Nanobody edits against a bacterial superoxide dismutase

The target was a bacterial protein annotated as a superoxide dismutase, possibly one domain of it. The site combined a helix face with neighbouring strands and loops.

Target sequence: MKIIAIEKEFKDVDWSNKSDILEQEARHVHGLYISEYLREIYFTEDNNAVLIMECKSLEHAKEILDELPLVKAKLIKFKIMQLNPYSGYKRIIKKDNIQEK

Starting nanobody: QVQLVETGGGLVQPGGSLRLSCAASGFISGKSYIGWARQVPGKGLEWVSYILGDTDAKYQDSVKGRFTISRDNAKSTVYLQMNSLKPEDTAVYYCATANALEIFFGGFSSWGQGTQVTVSS

In silico complex, binder last:
């Protein structure tokens, strides 16, 4: 199951003394990538993470994300949604009159 | 979009001092590191020093005790005080930002145009 997770930072967090937990977060994220639960990671201009994950369910993705150091410390949270594949190619891109049967 | 402008480079004798300044404009996340990277001739780009907030500073081993990073959040300015300069410190110095994952892998989000530091007798 493909899942998108969008980081939301809690309001008024002071990051000025949090380099150790940020390093722990980076190590944990690297571990998720190596274990293949995390497929892609991007950052918005506001430095919010956008994760593309492969998990068994939304509940499984939540369990994985809840183990992140910044989530455990209640400094960030994630909005998670299941992603479905794009199916519009059959309707938009046809060549040589190939017909679906 | 963040913009970073470096000043304070120049020619100095071994054992001398320089102070680099970086004027930052635009939005920088509270989770972002800001600091200094350098391009040494014949080597890749490397982090020298970076800071989270105004007190959480890290340094490359080769500059510890000689270089001090500081940040004036009221002026959106980051400084690198470089003391006891050595010929091997000769490089183009860039002010740069990164998130924690980028720091872990030696990467950057944004950087400036660079300022030349030359340590020669």
């Amino acid at each position: 199951m493909k899942i998108i997770a969008i980081e939301k930072e809690f309001k008024d967090v002071d990051w000025s003394n949090k380099s150790d937990i940020l390093e722990q977060e980076a190590r944990h994220v690297h571990g998720l990538y190596i274990s293949e639960y995390l497929r892609e990671i991007y950052f918005t201009e506001d430095n919010n993470a956008v994760l593309i994950m492969e998990c068994k369910s939304l509940e499984h993705a939540k369990e994985i994300l809840d183990e992140l150091p910044l989530v455990k410390a209640k400094l960030i949270k994630f909005k998670i949604m299941q992603l479905n594949p794009y199916s519009g190619y059959k309707r938009i891109i046809k060549k040589d009159n190939i017909q679906e049967k | 979009q963040v913009q970073l402008v470096e000043t304070g480079g120049g020619l100095v004798q071994p054992g001398g001092s320089l102070r680099l300044s970086c004027a930052a404009s635009g939005f920088i996340s509270g989770k972002s590191y800001i600091g200094w990277a350098r391009q040494v001739p014949g080597k890749g780009l490397e982090w020298v020093s970076y800071i989270l907030g105004d007190t959480d500073a890290k340094y490359q081993d080769s500059v510890k005790g000689r270089f001090t990073i500081s940040r004036d959040n009221a002026k959106s300015t980051v400084y690198l005080q470089m003391n006891s300069l050595k010929p091997e410190d000769t490089a183009v110095y860039y002010c740069a930002t990164a998130n924690a994952l980028e720091i872990f892998f030696g990467g950057f989000s944004s950087w400036g145009q660079g300022t030349q530091v030359t340590v020669s007798s």

Residues are numbered sequentially along each chain, without an antibody scheme. All structures and binding effects described here were computed, and none was measured.

At the start, the nanobody's CDR1 lay against the target's Trp15, Asp46 and Asn47 and formed salt bridges with its Glu7 and Glu9. CDR2 met the helix near the target's Ser19, while CDR3 covered it from Leu22 to His30 and reached the strand residues Ile41 and Phe43.

1. With Y33F in CDR1 and D54E in CDR2, the modelled interface improved over the start. Phe33 kept tyrosine's contact with the target's Ser19 and added Leu22, a nonpolar neighbour that plausibly suited a ring without a hydroxyl. Position 54 had no lasting contact either way, though neither edit was tested alone. Both entered the running best.

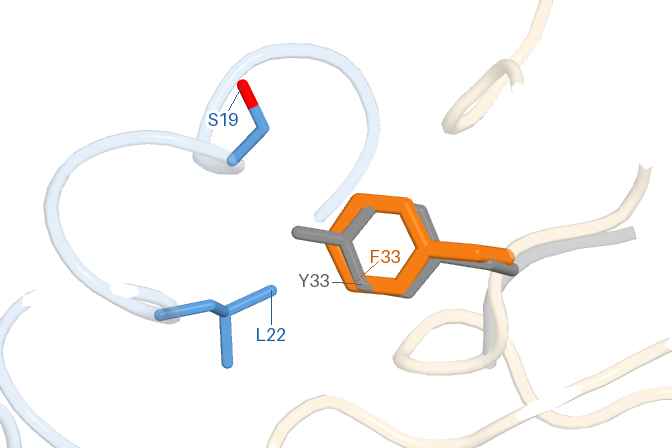
Y33F beside the target's Ser19 and Leu22, with the old side chain gray, the new one orange and target residues blue. Dashes in these pictures mark polar contacts in a single prediction; the text follows the consensus of the predictions, so the two can differ.

2. S32L, D56S and F105R were together predicted to be very harmful, leaving no reliable pose. The binder's Ser32 had only grazed the target's Asn47, but Asp56 had hydrogen-bonded to Ser19 and its backbone, and Phe105 had rested on Ala26 and His30. Losing a carboxylate and an aromatic ring at once may explain the result.

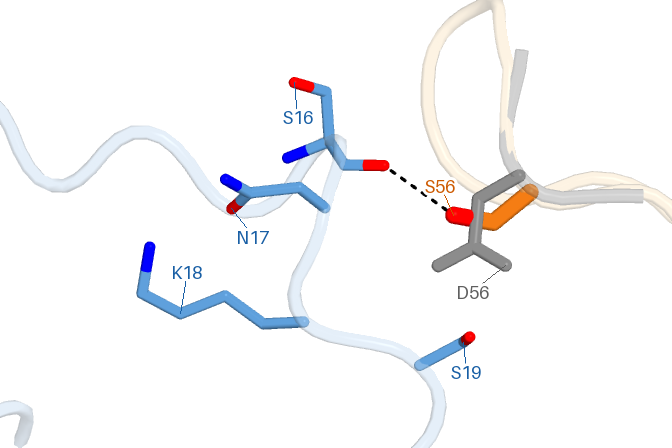
D56S near the target's Ser16, Asn17, Lys18 and Ser19.

3. G30A in CDR1 and F104L in CDR3 improved the modelled interface. Alanine's methyl group turned a glancing contact with the target's Trp15 into packing. Leu104 stayed on the target's Ala26 and exchanged Glu23 for Arg27, while the binder's Tyr50 gained a hydrogen bond to Glu23. Any of these could have helped, and both edits were carried forward.

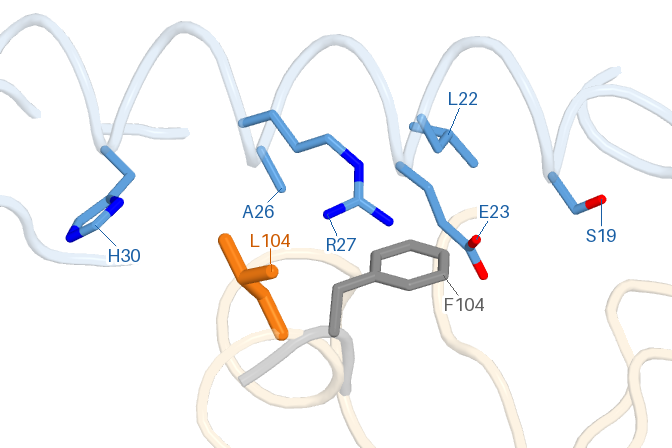
F104L along the target helix, including Glu23, Ala26 and Arg27.

4. Under A100L, L104S and F105N, the modelled interface deteriorated sharply and no pose could be trusted. Ala100 had sat against the target's Leu22 and Glu23, where leucine may have been too bulky. The other edits put small polar groups in place of the hydrophobic side chains covering the target's Ala26, Arg27 and His30.

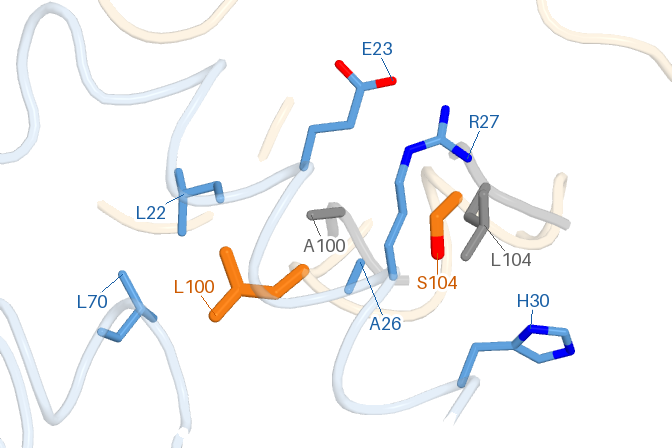
A100L and L104S near the target's Leu22, Glu23, Ala26 and Arg27.

5. Pairing F33I with G53S was predicted to do severe harm, and the placement became uncertain. Branched isoleucine may not have reproduced the flat ring's fit against the target's Ser19 and Leu22. Gly53 had just brushed the target's Ser16, so an added side chain could also have crowded or strained CDR2.

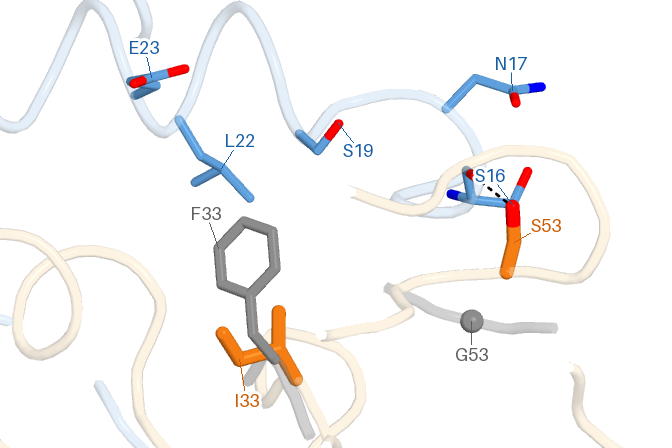
F33I and G53S near the target's Ser16, Ser19 and Leu22.

6. D56E and L101I made the modelled interface deteriorate greatly. The longer Glu56 kept the hydrogen bonds to the target's Ser19 but lost one to the Lys18 backbone. Ile101 still touched the target's Ala26, Val29 and Phe43 but no longer reached Ile41. Both substitutions preserved chemical character, suggesting that length or branching mattered at one or both positions.

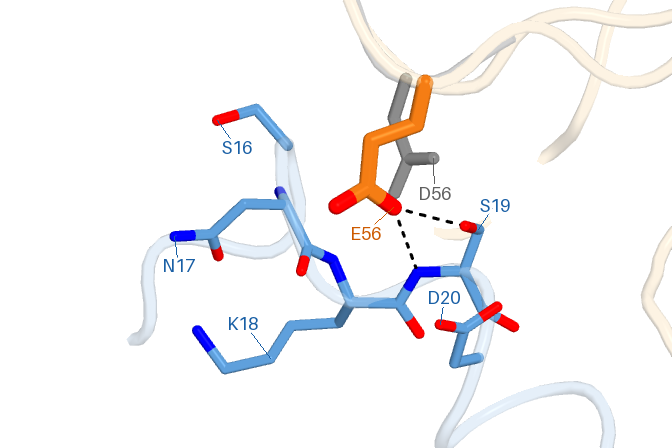
D56E beside the target's Asn17, Lys18 and Ser19.

7. The variant with S29Y and A100V was predicted to be harmful. Tyr29 moved serine's hydrogen bond from the backbone of the target's Asp46 to that of Glu45, and Val100 added contact with Ala26. However, the binder's Lys31 lost its bond to the target's Asn47 backbone, and Tyr50 stopped packing on Glu23. The extra bulk may have displaced these neighbours.

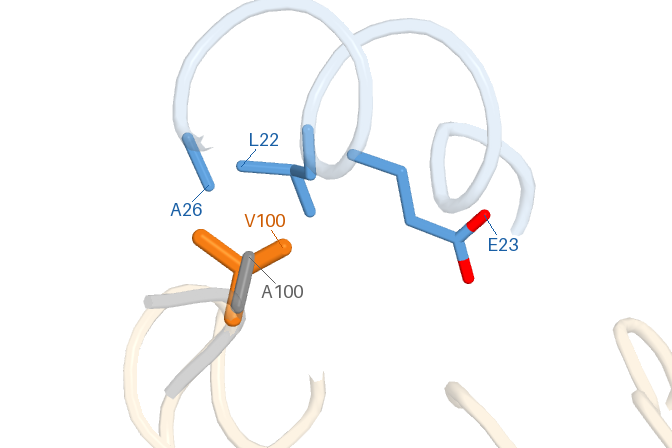
A100V against the target's Leu22, Glu23 and Ala26.

8. After F27H, S29Q and L104R, the modelled interface deteriorated badly, with no dependable pose. Phe27 had only skimmed the target's Glu45 and Asp46, whereas Ser29 had bonded to the Asp46 backbone. Arg104 put a positive charge where leucine had packed on the target's Arg27, making repulsion one possible cause.

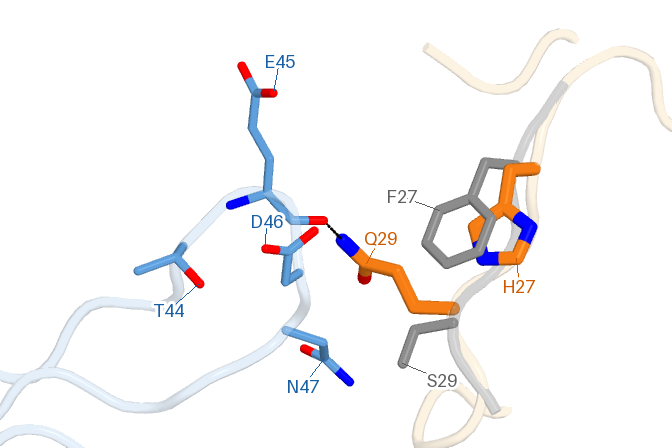
S29Q and F27H near the target's Glu45, Asp46 and Asn47.

9. F33T with K58R was predicted to be highly harmful and gave no settled pose. Arginine could in principle have kept the salt bridge from the binder's Lys58 to the target's Asp20. Threonine offered far less surface than phenylalanine to the target's Ser19 and Leu22, so the missing ring seemed the likelier cause, consistent with variant 5.

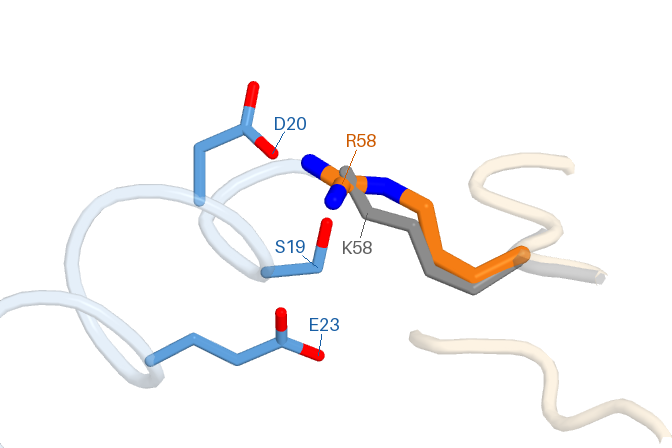
K58R, laid onto the earlier design's pose, near the target's Ser19, Asp20 and Glu23.

10. The modelled interface deteriorated with S29N and L52M. Asn29 kept the bond to the target's Asp46 backbone and added one to Asn47. Met52 retained the target's Trp15, Ser16, Ser19 and Leu22 but lost Lys18, and the binder's Leu101 slipped off the target's Val29. The extra hydrogen bond apparently did not offset the poorer packing.

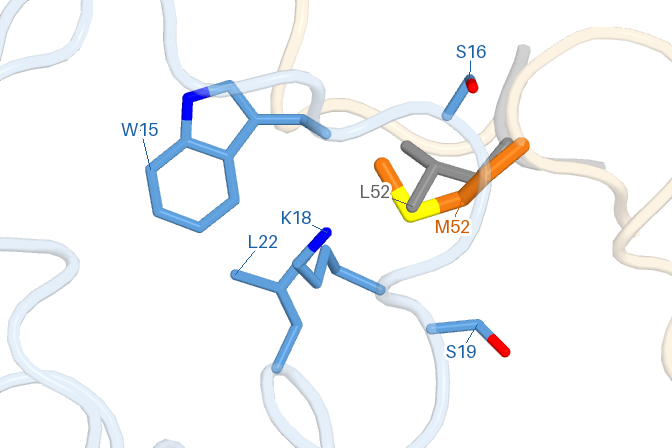
L52M among the target's Trp15, Ser16, Lys18, Ser19 and Leu22.

11. Y50S, L52E and F105E were predicted to be severely harmful, and no credible pose emerged. Serine was probably too short to replace Tyr50's hydrogen bond to the target's Glu23. The glutamates put charges where hydrophobic side chains had covered the target's Trp15, Leu22 and His30, beside a helix already carrying the acidic Asp20 and Glu23.

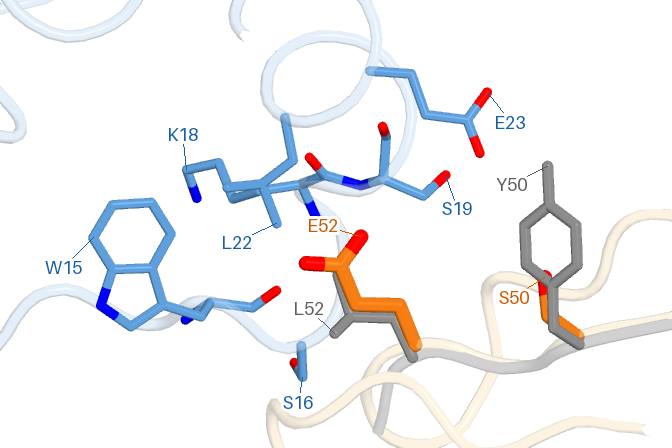
L52E and Y50S, laid onto the earlier design's pose, near the target's Trp15, Leu22 and Glu23.

12. Combining S32D, L52I and G53A caused a large deterioration of the modelled interface. Asp32 gained a hydrogen bond to the target's Asn47, and Ala53 packed on Ser16. Ile52, however, held only the target's Trp15, giving up Ser16, Lys18, Ser19 and Leu22. Branching nearer the backbone probably fitted this patch poorly, although the adjacent alanine could have shifted the loop.

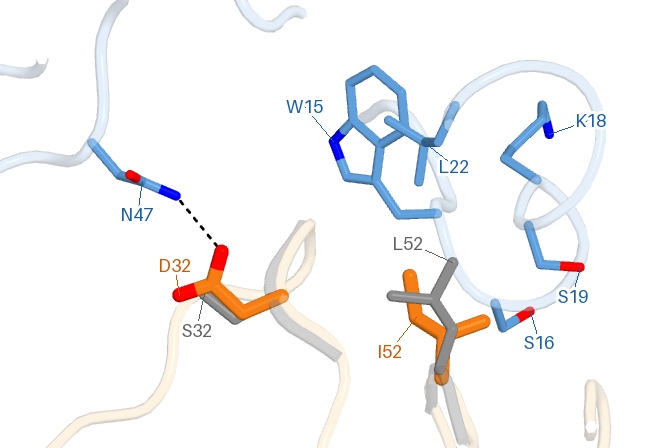
L52I and S32D near the target's Trp15, Lys18, Leu22 and Asn47.

13. S32I, I103L and L104Y were jointly predicted to be helpful. Tyr104 kept the target's Ala26 and Arg27 and extended to His30, both packing against it and hydrogen-bonding to it. Ile32 packed on the target's Asn47, which also gained a bond from the binder's Asn99. Leu103 made no persistent contact. The gains at His30 and Asn47 seemed to outweigh some packing lost elsewhere, and all three edits joined the running best.

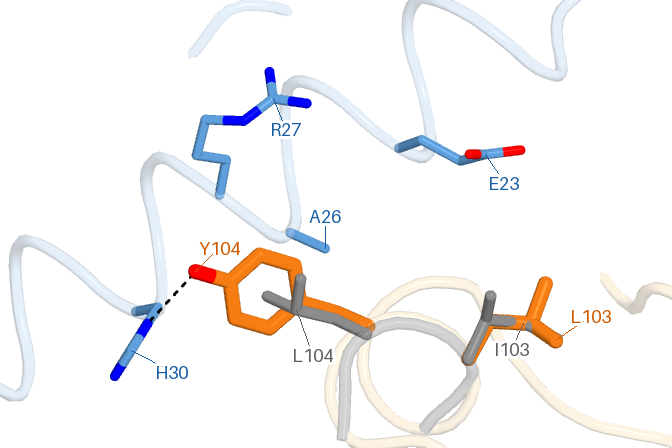
L104Y and I103L beside the target's Glu23, Ala26, Arg27 and His30.

14. When Y104F was combined with F108V, the modelled interface deteriorated. Lacking the hydroxyl, Phe104 lost the target's His30 and Arg27 and scarcely met Ala26, which suggested that the hydrogen bond had held the ring in place. The binder's Asn99 also lost its bond to the target's Asn47. Position 108 had no stable target contact, but valine could have altered the support for CDR3.

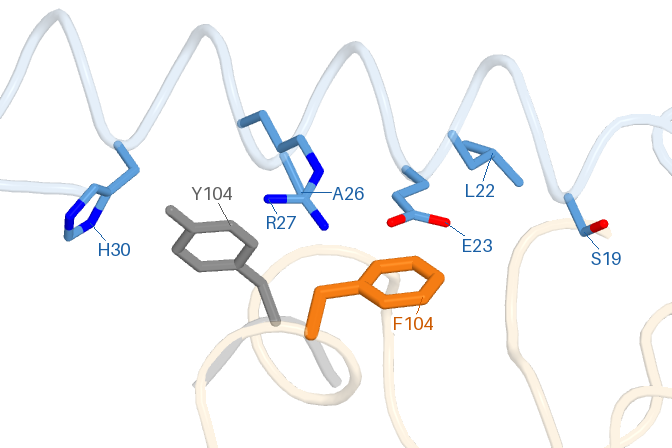
Y104F near the target's Ala26, Arg27 and His30.

15. N99I and F105H were predicted to be strongly harmful. Ile99 still packed on the target's Phe43 but could not supply asparagine's hydrogen bond to Asn47. His105 stayed on the target's His30 with a smaller, more polar ring, and the binder's Lys31 lost contact with the target's Leu22. These modest changes did not fully explain so large a decline.

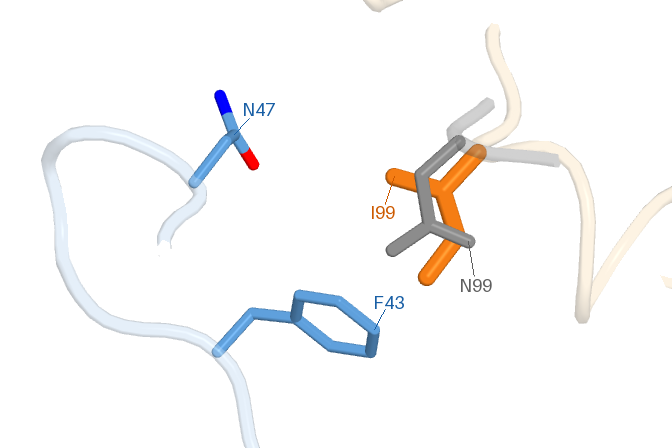
N99I beside the target's Phe43 and Asn47.

16. With D56E, L101G and Y104F, the modelled interface deteriorated steeply and had no well-defined pose. Glycine removed the whole side chain that had filled the target's hydrophobic patch of Ala26, Val29, Ile41 and Phe43. This probably compounded the other two edits, each already seen in a poorer variant that still held a pose.

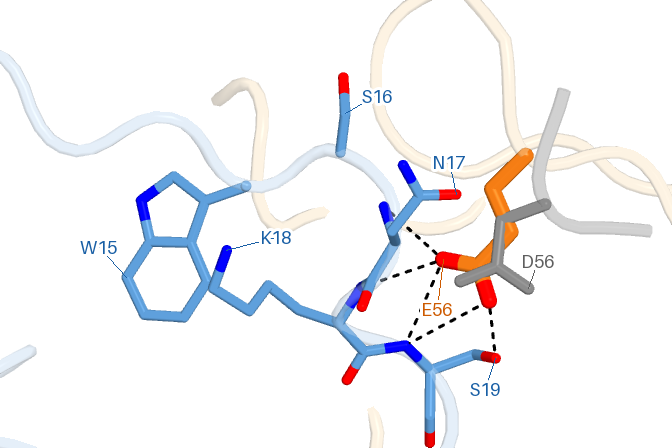
D56E near the target's Asn17, Lys18 and Ser19.

17. The pair L101S and Y104P was predicted to be very harmful, again without a reliable pose. Small, polar serine was an unlikely match for the target's Val29, Ile41 and Phe43. Proline removed the ring and hydroxyl that had engaged the target's His30, and may also have distorted the CDR3 backbone.

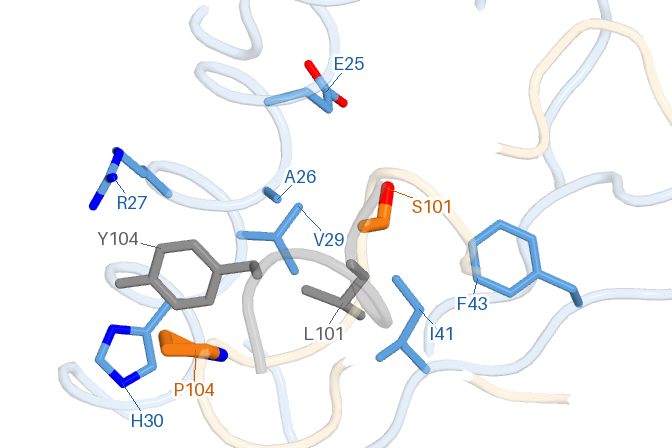
L101S and Y104P near the target's Ala26, Val29, His30, Ile41 and Phe43.

18. Y50W, D56Y and Y104S brought a severe deterioration of the modelled interface, and the pose was unresolved. Each replaced a side chain that had hydrogen-bonded to the target: Tyr50 to Glu23, Asp56 to Ser19 and Tyr104 to His30. The two new rings may have crowded the start of the helix, while serine probably fell short of His30.

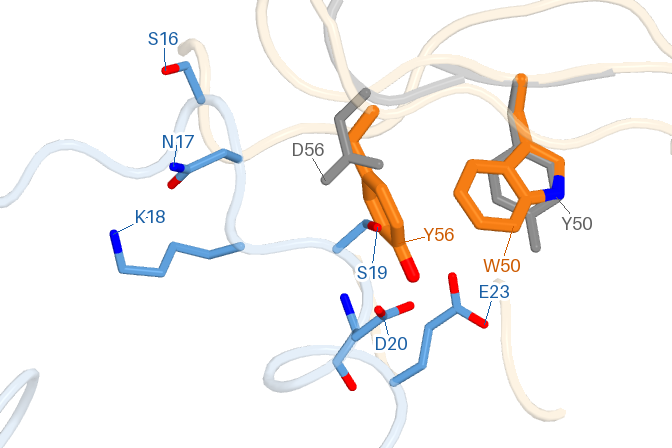
D56Y and Y50W, laid onto the earlier design's pose, near the target's Ser19, Asp20 and Glu23.

The overall best was variant 13, which differed from the start by G30A, S32I, Y33F, D54E, I103L and F104Y. Its modelled interface was greatly improved and confidently predicted.

Final nanobody: QVQLVETGGGLVQPGGSLRLSCAASGFISAKIFIGWARQVPGKGLEWVSYILGETDAKYQDSVKGRFTISRDNAKSTVYLQMNSLKPEDTAVYYCATANALELYFGGFSSWGQGTQVTVSS

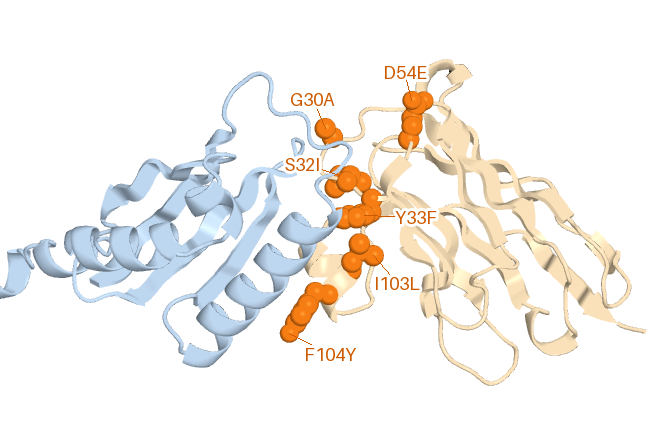
The whole final complex, with the target pale blue, the binder pale orange and side chains that differ from the start as orange spheres.

Because edits always came in groups, the preferences at single positions remained inferences. In CDR3, the predictions favored Leu101 on the target's Ala26, Val29, Ile41 and Phe43, and a small Ala100 against Leu22. They also favored Tyr104 and Phe105 around the target's His30, and a polar Asn99 bonding to Asn47.

In CDR2, they favored Leu52 on the target's Lys18, Ser19 and Leu22, and a short carboxylate, Asp56, at Ser19. The binder's Tyr50 and Lys58 supplied polar partners for the target's Glu23 and Asp20. In CDR1, the favored arrangement put Phe33 on the target's Leu22, Ala30 on Trp15 and Ile32 on Asn47. The positive Lys31, which was never edited, paired with the target's Glu7 and Glu9.

The predictions disfavored small or charged replacements for the binder's large hydrophobic contacts, extra bulk at positions 29, 53 and 100, and any tested replacement of Asp56. Even isoleucine for leucine at 52 or 101 came with lost packing, so this target appeared to require the right side-chain shape as well as the right chemistry.